# A nanobody against an Anabaena ADP-ribosyltransferase

This site posed a problem of mixed chemistry: a binder had to cover leucine and phenylalanine side chains while satisfying the charged groups and exposed backbone between them. The target was an NAD(+)--protein-arginine ADP-ribosyltransferase from Anabaena, possibly a single domain of it. None of these binders was made or assayed, and all structures and outcomes were computed.

Target sequence: MTPTETTYTKMLAQLEDLSGIQWRGDTLGEKAINYYAFFFGSINENLREGIANIHVGFVCDFIANLPNFEGITYRGIRVDDLSVIYARYKPGNIITEKAFTSSSELKAVGEKFAGLVPDLSTLHDKRASVMFKIHSKTGKAISNYSGGYGRQKEVLFKPNSSFLVLDLSEHDDHIEIELEQI

Starting nanobody: QVQLVESGGGLVQPGGSLRLSCAASGFTVEYSYMGWFRQDPGKEREFVAALLGFGSSTAYADSVKGRFTISRDNAKNTLYLQMNNPKPEDTAVYYCARLLRFDRSSGYVEIDYWGQGTQVTVSS

A model of the two together, with the target as the first chain:
């Protein structure tokens, strides 16, 4: 076991004690995925700010060994300012995402994250809803490693993945953006 | 055993200030997502503010931005909501919560523990 692996093993044990959450999995990579399933919001916010942490490396190393998922995935977000969306996701643009891109094989999961399904699991706010439809080529299906969240059928793209914007369309209650991984 | 105990509620005049506290036990606030919610009678609970663990990143409902501040004291394992310039529409029961999962970009939140609530009444 490398010094970095020894450090991460000790950190995960400490985080279990401090959080009261047990990281499921037999390997450090599996435990890193389980940690990501709880703390993806914080991890991805830091990555957008140019801050990586030790979890990111272990997640990336683990998913690199998984088979590629080829197919359609869905991602929901909410935004304060639609002008930013129209400028960034103009058809023909190529987008590089600094963070992990979390998505799902299930459209309903994307709709939940976009706030299109009333539910105690999402904030009741006035932000605009955006649905991404992503043509995955090298996304990684991680549902077998997500602990109690496996039914969300997550497909994960590593940091700095690039996407071609194929289309942007407006609907009554959301913006739909079609992306092709490149 | 996880416990969240709110205190500091009461009557406040418009334009005054009030500080709510949430004493946590059974886990460490610094390494958790934490939030404040509020509820009017007969309505659903609504988001007020969240503090993301592992740093000082915060999120606020539009209705309270610039007036309310969420913070924590790691030595006391306590979450705070500083309510400045409260308005009559801020009258509600305020709840502390531990957020098992939180994602600002989607507004996705999953709560595993709630406090008992503390009443805040802003005089009209």
């Amino acid at each position: 076991m490398t010094p970095t692996e020894t450090t991460y093993t000790k950190m995960l044990a400490q985080l279990e004690d401090l959080s009261g959450i047990q990281w499921r999995g037999d390997t450090l990579g599996e435990k890193a995925i389980n940690y990501y399933a709880f703390f993806f919001g914080s991890i991805n916010e830091n990555l957008r700010e140019g801050i990586a942490n030790i979890h990111v490396g272990f997640v990336c190393d683990f998913i690199a060994n998984l088979p590629n998922f080829e197919g359609i995935t869905y991602r929901g977000i909410r935004v304060d300012d639609l002008s930013v969306i129209y400028a960034r996701y103009k058809p023909g643009n190529i987008i590089t995402e600094k963070a992990f891109t979390s998505s799902s094989e299930l459209k309903a999961v994307g709709e939940k994250f976009a706030g299109l399904v009333p539910d105690l699991s999402t904030l009741h706010d006035k932000r605009a809803s955006v649905m991404f439809k992503i043509h995955s080529k090298t996304g990684k299906a991680i549902s077998n490693y997500s602990g109690g969240y496996g039914r969300q059928k997550e497909v994960l793209f590593k940091p700095n993945s690039s996407f071609l914007v194929l289309d942007l369309s407006e609907h009554d209650d959301h913006i739909e953006i079609e992306l092709e991984q490149i | 055993q996880v416990q969240l105990v709110e205190s500091g509620g009461g009557l406040v005049q418009p334009g005054g200030s009030l500080r709510l506290s949430c004493a946590a036990s059974g886990f460490t606030v610094e390494y958790s997502y934490m939030g404040w919610f509020r509820q009017d009678p007969g309505k659903e609970r609504e988001f007020v503010a969240a503090l993301l663990g592992f740093g000082s990143s915060t999120a606020y409902a539009d209705s309270v931005k610039g007036r309310f501040t969420i913070s924590r004291d790691n030595a006391k394992n306590t979450l705070y909501l500083q309510m400045n310039n409260p308005k009559p529409e801020d009258t509600a029961v305020y709840y502390c919560a531990r957020l098992l999962r939180f994602d600002r970009s989607s507004g996705y939140v999953e709560i595993d523990y709630w406090g008992q609530g503390t009443q805040v009444t802003v005089s009209s």

Residues are numbered sequentially along each chain, without an antibody numbering scheme. At the start, the binder's CDR1 and CDR2 lay against helical parts of the target, while its CDR3 reached across to a strand and a loop. Each step mutated the template, meaning the best design up to that point.

## CDR3 and the CDR1 edge

With R98H and S105I, both in CDR3, predicted association deteriorated sharply. R98 had hydrogen-bonded to the backbone of target S19, and S105 had paired backbone to backbone with target R78. The variant could not be placed reliably. Histidine lacks arginine's reach and isoleucine adds branched bulk, so either could have been responsible.

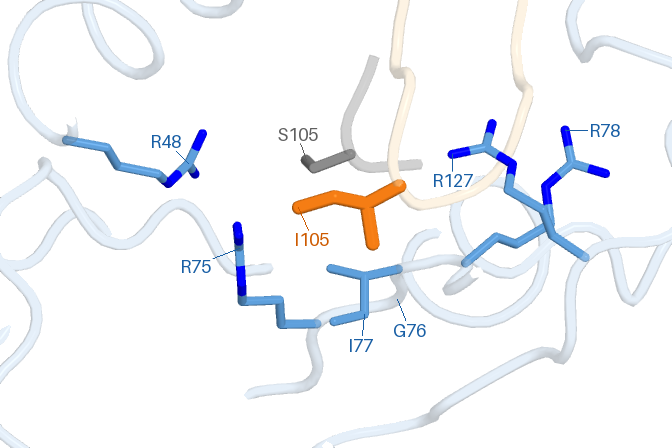
S105I, laid onto the earlier pose near target R48, I77 and R78, with the old side chain gray, the new one orange and target residues blue. Throughout, dashed lines are the polar contacts of just the one model drawn; the text counts only contacts that most of the models share.

The next step modeled T28F in CDR1, which appeared to enhance binding. Like threonine, the phenylalanine touched target L18 and shared a backbone hydrogen bond with it. The larger nonpolar side chain may have covered the leucine better. T28F entered the template.

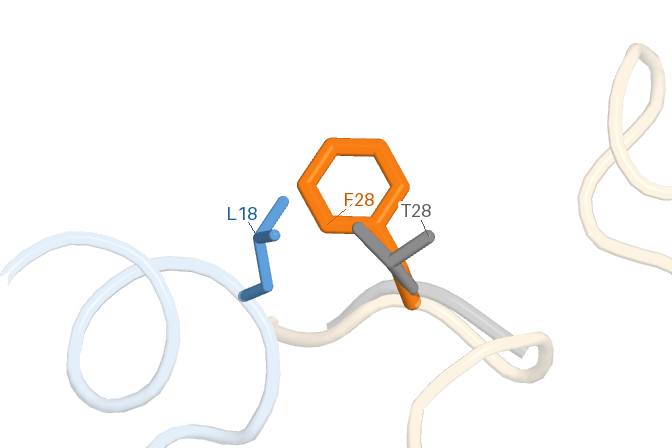
T28F beside target L18.

I read D103S with S105Q, in CDR3, as a large predicted loss for binding. D103 had rested against target F40 and S105 had paired with target R78, but no dependable pose emerged for the variant. Position 105 had again been enlarged, though again alongside another mutation.

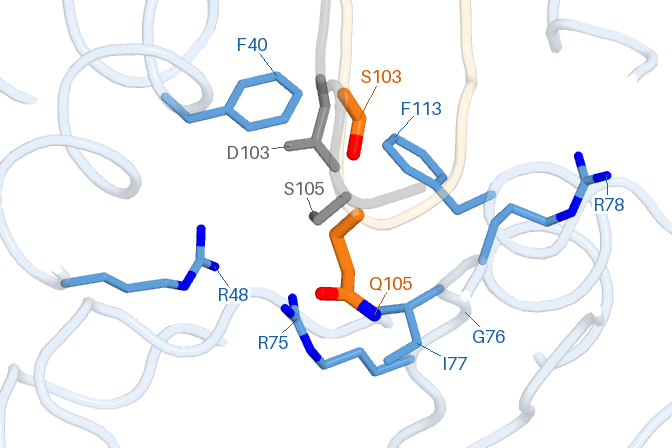
D103S and S105Q, laid onto the earlier pose near target F40, I77 and R78.

## CDR2 and the aromatic contacts

With S57G in CDR2, predicted association held. The serine's hydrogen bond to target E45 disappeared, and glycine made no lasting contact. That bond was presumably worth little, as is common where water can substitute. The template kept its serine.

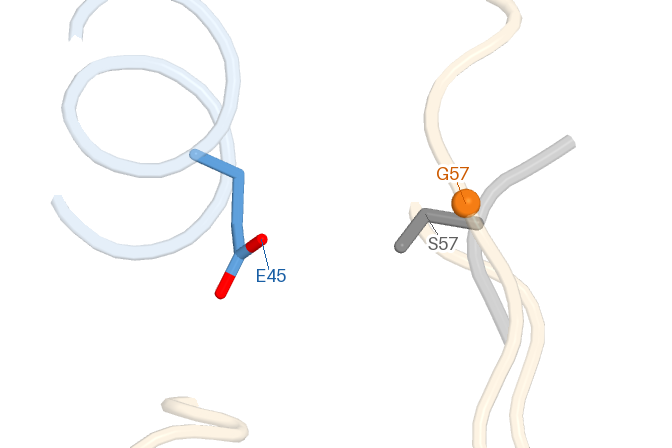
S57G beside target E45.

Modeling S106I and Y108F together in CDR3 appeared to impair binding severely. Position 106 moved from target F113 to target I77 and paired with the backbone of target R78. Without its hydroxyl, residue 108 lost a hydrogen bond to target Q152; it also exchanged target K112 for F40, while retaining F113 and S121. Binder D103 gained target G41, but binder L100 left target I21 and binder R104 lost its salt bridge to target E45. The loop seemed to have resettled, with neither mutation separable as the cause.

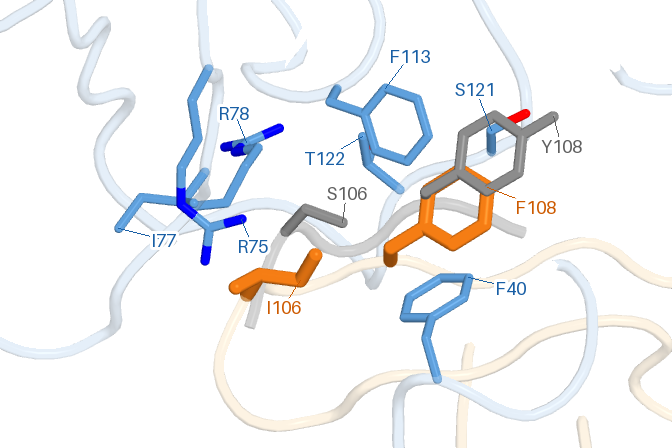
S106I and Y108F among target F40, I77, R78, F113 and S121.

Y33D in CDR1 with L52D in CDR2 amounted to a heavy predicted loss. Y33 had lain against target F39 and S42 and hydrogen-bonded to their backbone, while L52 had only grazed target S42 and E45. The variant found no convincing placement. Carboxylates probably suited neither the phenylalanine nor the nearby glutamate.

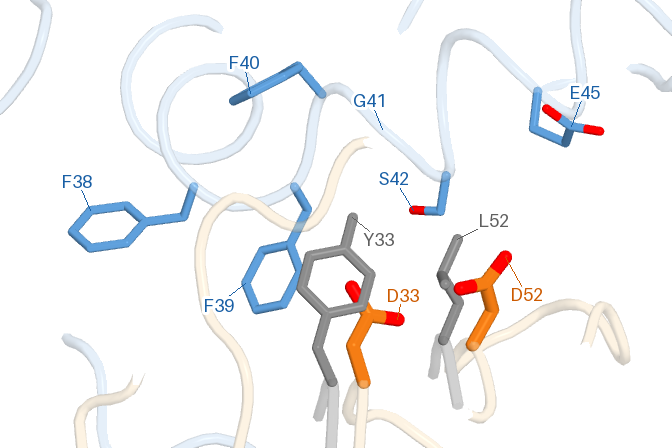
Y33D and L52D near target F39, S42 and E45.

With Y31R and S32D in CDR1, association was predicted to deteriorate, and the binder adopted a different pose. Y31 had covered target L18, whereas R31 merely brushed target G148 and Y149. Position 32, formerly just within reach of target S19, formed a salt bridge with target R151. The new ion pair apparently did not compensate for leaving the original arrangement.

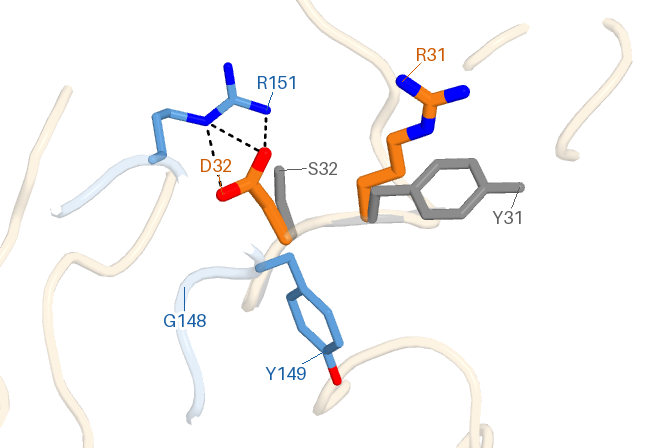
Y31R and S32D near target G148, Y149 and R151, with the old binder laid onto the new pose.

## The tip of CDR3

S105G, modeled alone, appeared to impair binding. The backbone hydrogen bond to target R78 survived, so the contacts offered no explanation. Glycine may have made the loop too flexible.

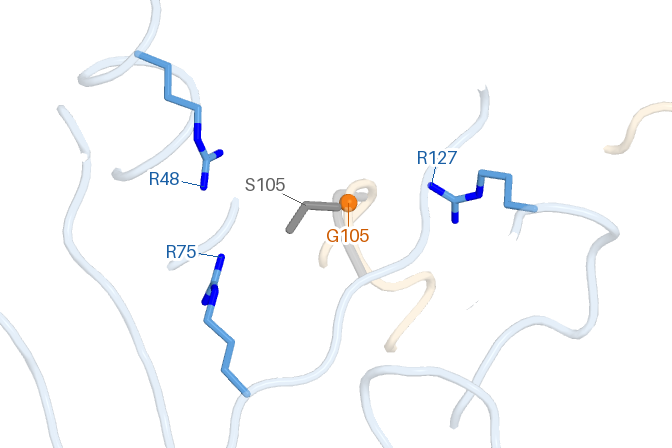
S105G near target R48, R75 and R127.

By my reading, S106Q was a major predicted loss. Glutamine touched target F113 just as serine had, leaving the cause unclear. Considered with the earlier isoleucine variant, it suggested little room for a larger side chain.

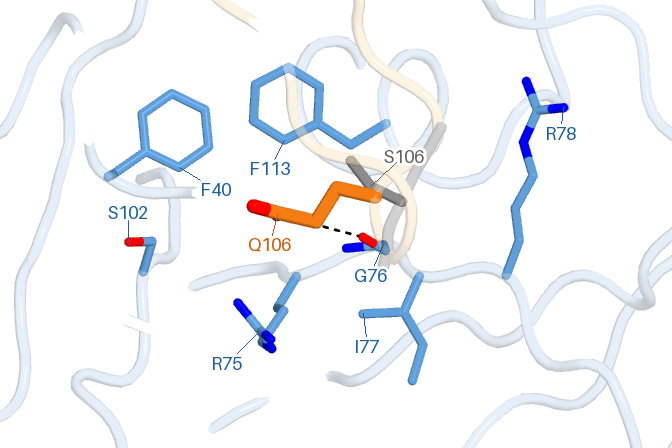
S106Q among target F40, I77, R78 and F113.

With D103E and G107L, predicted association fell steeply. D103 had contacted target F40, and G107 had paired with the backbone of target L123. The variant's position on the target was uncertain. Leucine may have crowded that pairing or resisted a conformation open to glycine, but the longer acid could also have contributed.

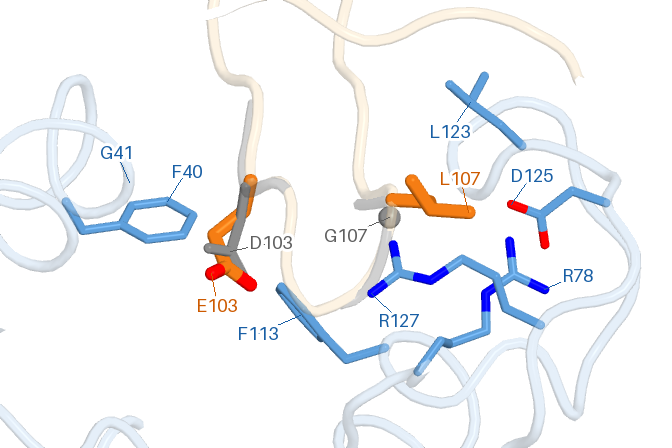
D103E and G107L near target F40, G41 and L123.

## Around target F39

The following step modeled F54S in CDR2, which appeared to leave binding unaffected. The phenylalanine had touched target L15 and F39, and serine made no persistent contact. The ring therefore seemed dispensable, although the template retained it.

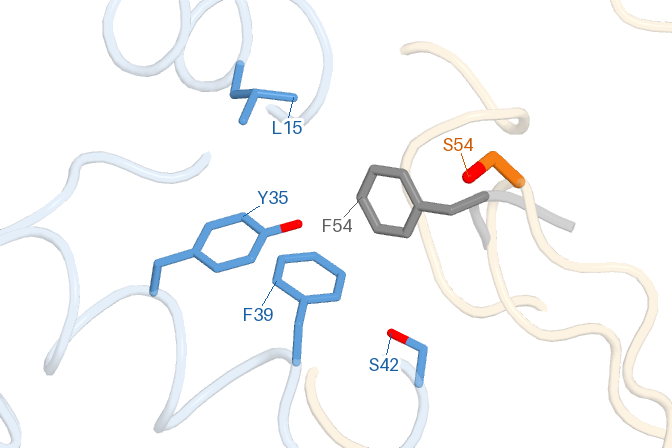
F54S near target L15 and F39.

I took Y33G with F54I to be a large predicted loss. Y33 had engaged target F39 and S42, and F54 target L15 and F39; the variant yielded no trustworthy pose. Since position 54 had tolerated serine, removing the side chain at 33 was the likelier cause, though this was not isolated.

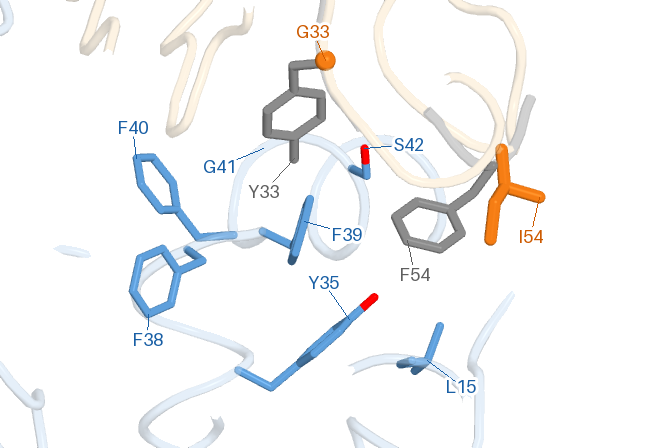
Y33G and F54I, laid onto the earlier pose near target L15, F39 and S42.

With Y33H and F54L, predicted association improved. Histidine kept a ring against target F39 and hydrogen-bonded to the backbone of target F38, replacing tyrosine's bonds to F39 and S42. Leucine retained target F39 but not L15. Binder Y31 gained target S19, binder L52 reached target G41, and binder S56 hydrogen-bonded to target E45. Meanwhile binder F102 left target L123, and binder R104 lost its salt bridge. The smaller pair may have allowed a closer fit, and both mutations entered the template.

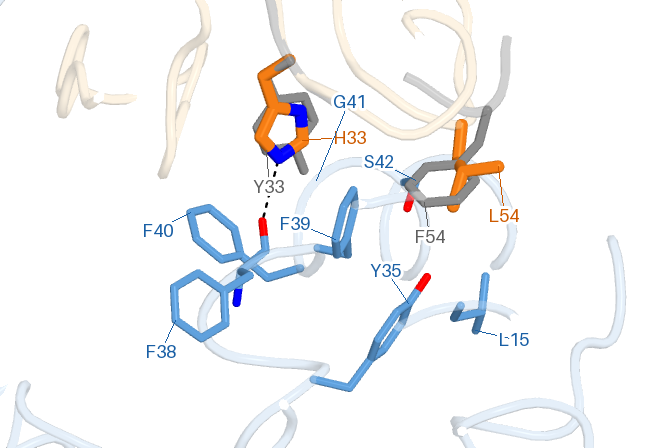
Y33H and F54L around target F38, F39 and S42.

## The charged and polar flanks

In the model, S105K appeared to impair binding severely. Lysine kept the contact with target I77 and the backbone bond to target R78, but brought its positive charge against target R48. The newly gained contacts of binder Y31, L52 and S56 vanished. Repulsion and bulk were both plausible causes, and bulk also fitted the isoleucine and glutamine variants.

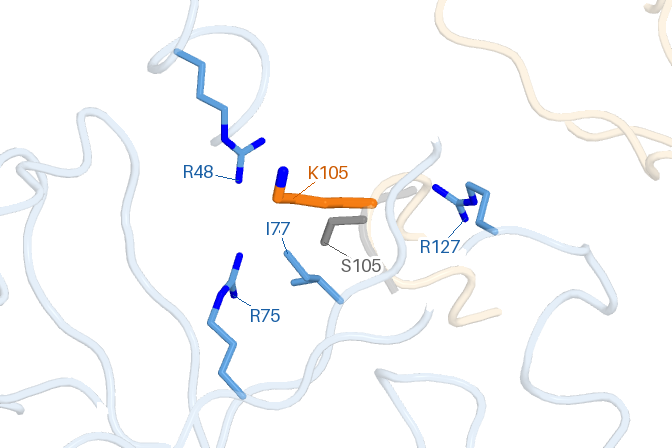
S105K near target R48, R75, I77 and R127.

As I saw it, G53E in CDR2 was a predicted gain. Glycine had scarcely reached target F39 and S42, whereas glutamate lay against the former and hydrogen-bonded to the latter. Its methylenes and carboxylate seemed to suit these unlike neighbors. Binder R104 regained its salt bridge to target E45, and binder V109 gained target T122. Binder H33 lost its hydrogen bond, and binder L52 and L54 left target G41 and F39, respectively. G53E joined the template.

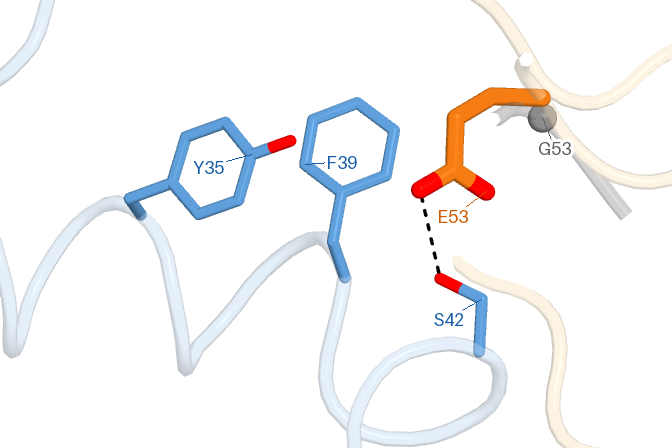
G53E near target Y35, F39 and S42.

With H33M and R104K, predicted association deteriorated. Methionine still touched target F39. Lysine kept the backbone hydrogen bond involving target R127 but lost arginine's contact and salt bridge with target E45, and binder V109 left target T122. An earlier step had improved despite losing that bridge, so the missing ring at 33 may also have mattered.

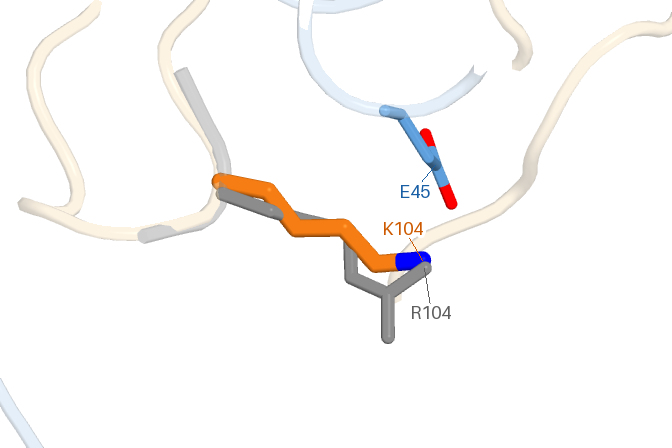
R104K beside target E45.

Modeled next, S56R in CDR2 appeared to weaken binding. Serine had only skimmed target S42 and N46, while arginine formed salt bridges with target E45 and E49 and a hydrogen bond to N46. Binder H33 recovered its bond to target F38, and binder V109 lost target T122. These contacts did not explain the decline; desolvating and immobilizing arginine may have cost more than it returned.

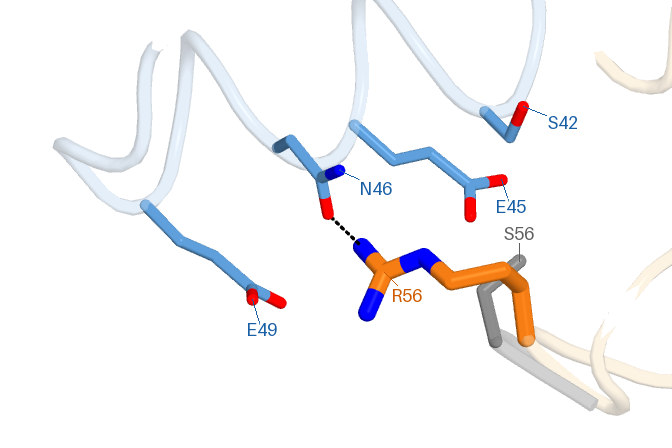
R56, introduced by S56R, among target S42, E45, N46 and E49.

I judged L52V in CDR2 with E110L in CDR3 a large predicted loss. The shorter valine no longer reached target S42, and leucine still touched target Y149 but could not reproduce glutamate's hydrogen bond. Binder H33 and Y108 gained hydrogen bonds to target F38 and Q152, respectively. However, binder S57 and R104 both lost their bonds to target E45, and binder V109 left target T122. Neither mutation was tested alone.

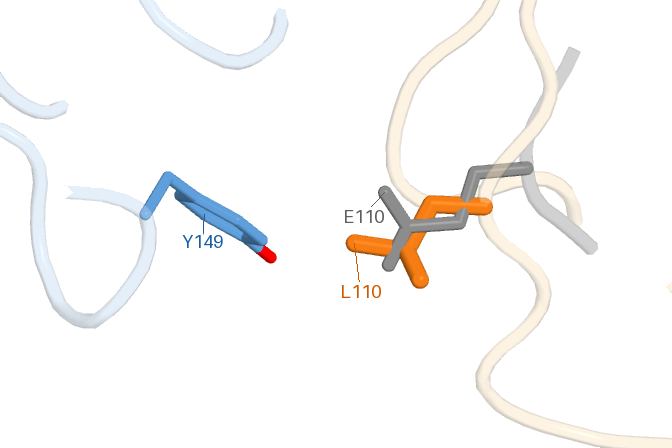
E110L beside target Y149.

## The whole interface

The best design carried T28F, Y33H, G53E and F54L. It was predicted to bind far better than the starting nanobody, through a confidently modeled interface.

Final nanobody: QVQLVESGGGLVQPGGSLRLSCAASGFFVEYSHMGWFRQDPGKEREFVAALLELGSSTAYADSVKGRFTISRDNAKNTLYLQMNNPKPEDTAVYYCARLLRFDRSSGYVEIDYWGQGTQVTVSS

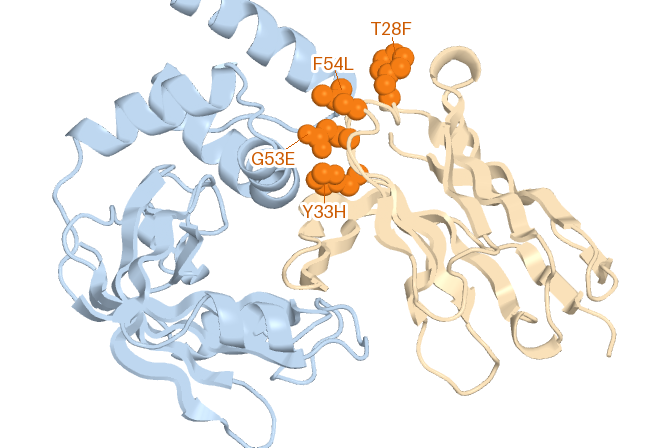
The final complex, with the target pale blue, the binder pale orange and side chains that differ from the start as orange spheres.

The predictions favored leaving CDR3 intact. Its backbone paired with target R78, L123 and S121 through binder S105, G107 and V109. Binder R98 and R101 bonded to the backbone of target S19 and A37, and binder R104 and E110 supplied polar partners for target E45 and Y149. Binder L100, F102 and Y108 covered target F38, L123 and F113, respectively, with framework F37 and F47 also against L123. Several of these positions were never varied, so their importance was inferred from contacts alone.

The predicted gains came in CDR1 and CDR2. They favored an aromatic side chain at binder 28, alongside Y31, against target L18; histidine at 33 together with leucine at 54 near target F39; and glutamate at 53, spanning target F39 and S42. Binder positions 54 and 57 tolerated smaller side chains.

The predictions argued against enlarging binder S105 or S106, replacing S105 with glycine, or placing positive charge beside target R48. Every variant without a ring at binder 33 also fared worse, though always with another mutation present. New salt bridges from binder 32 or 56 did not by themselves make a better predicted binder.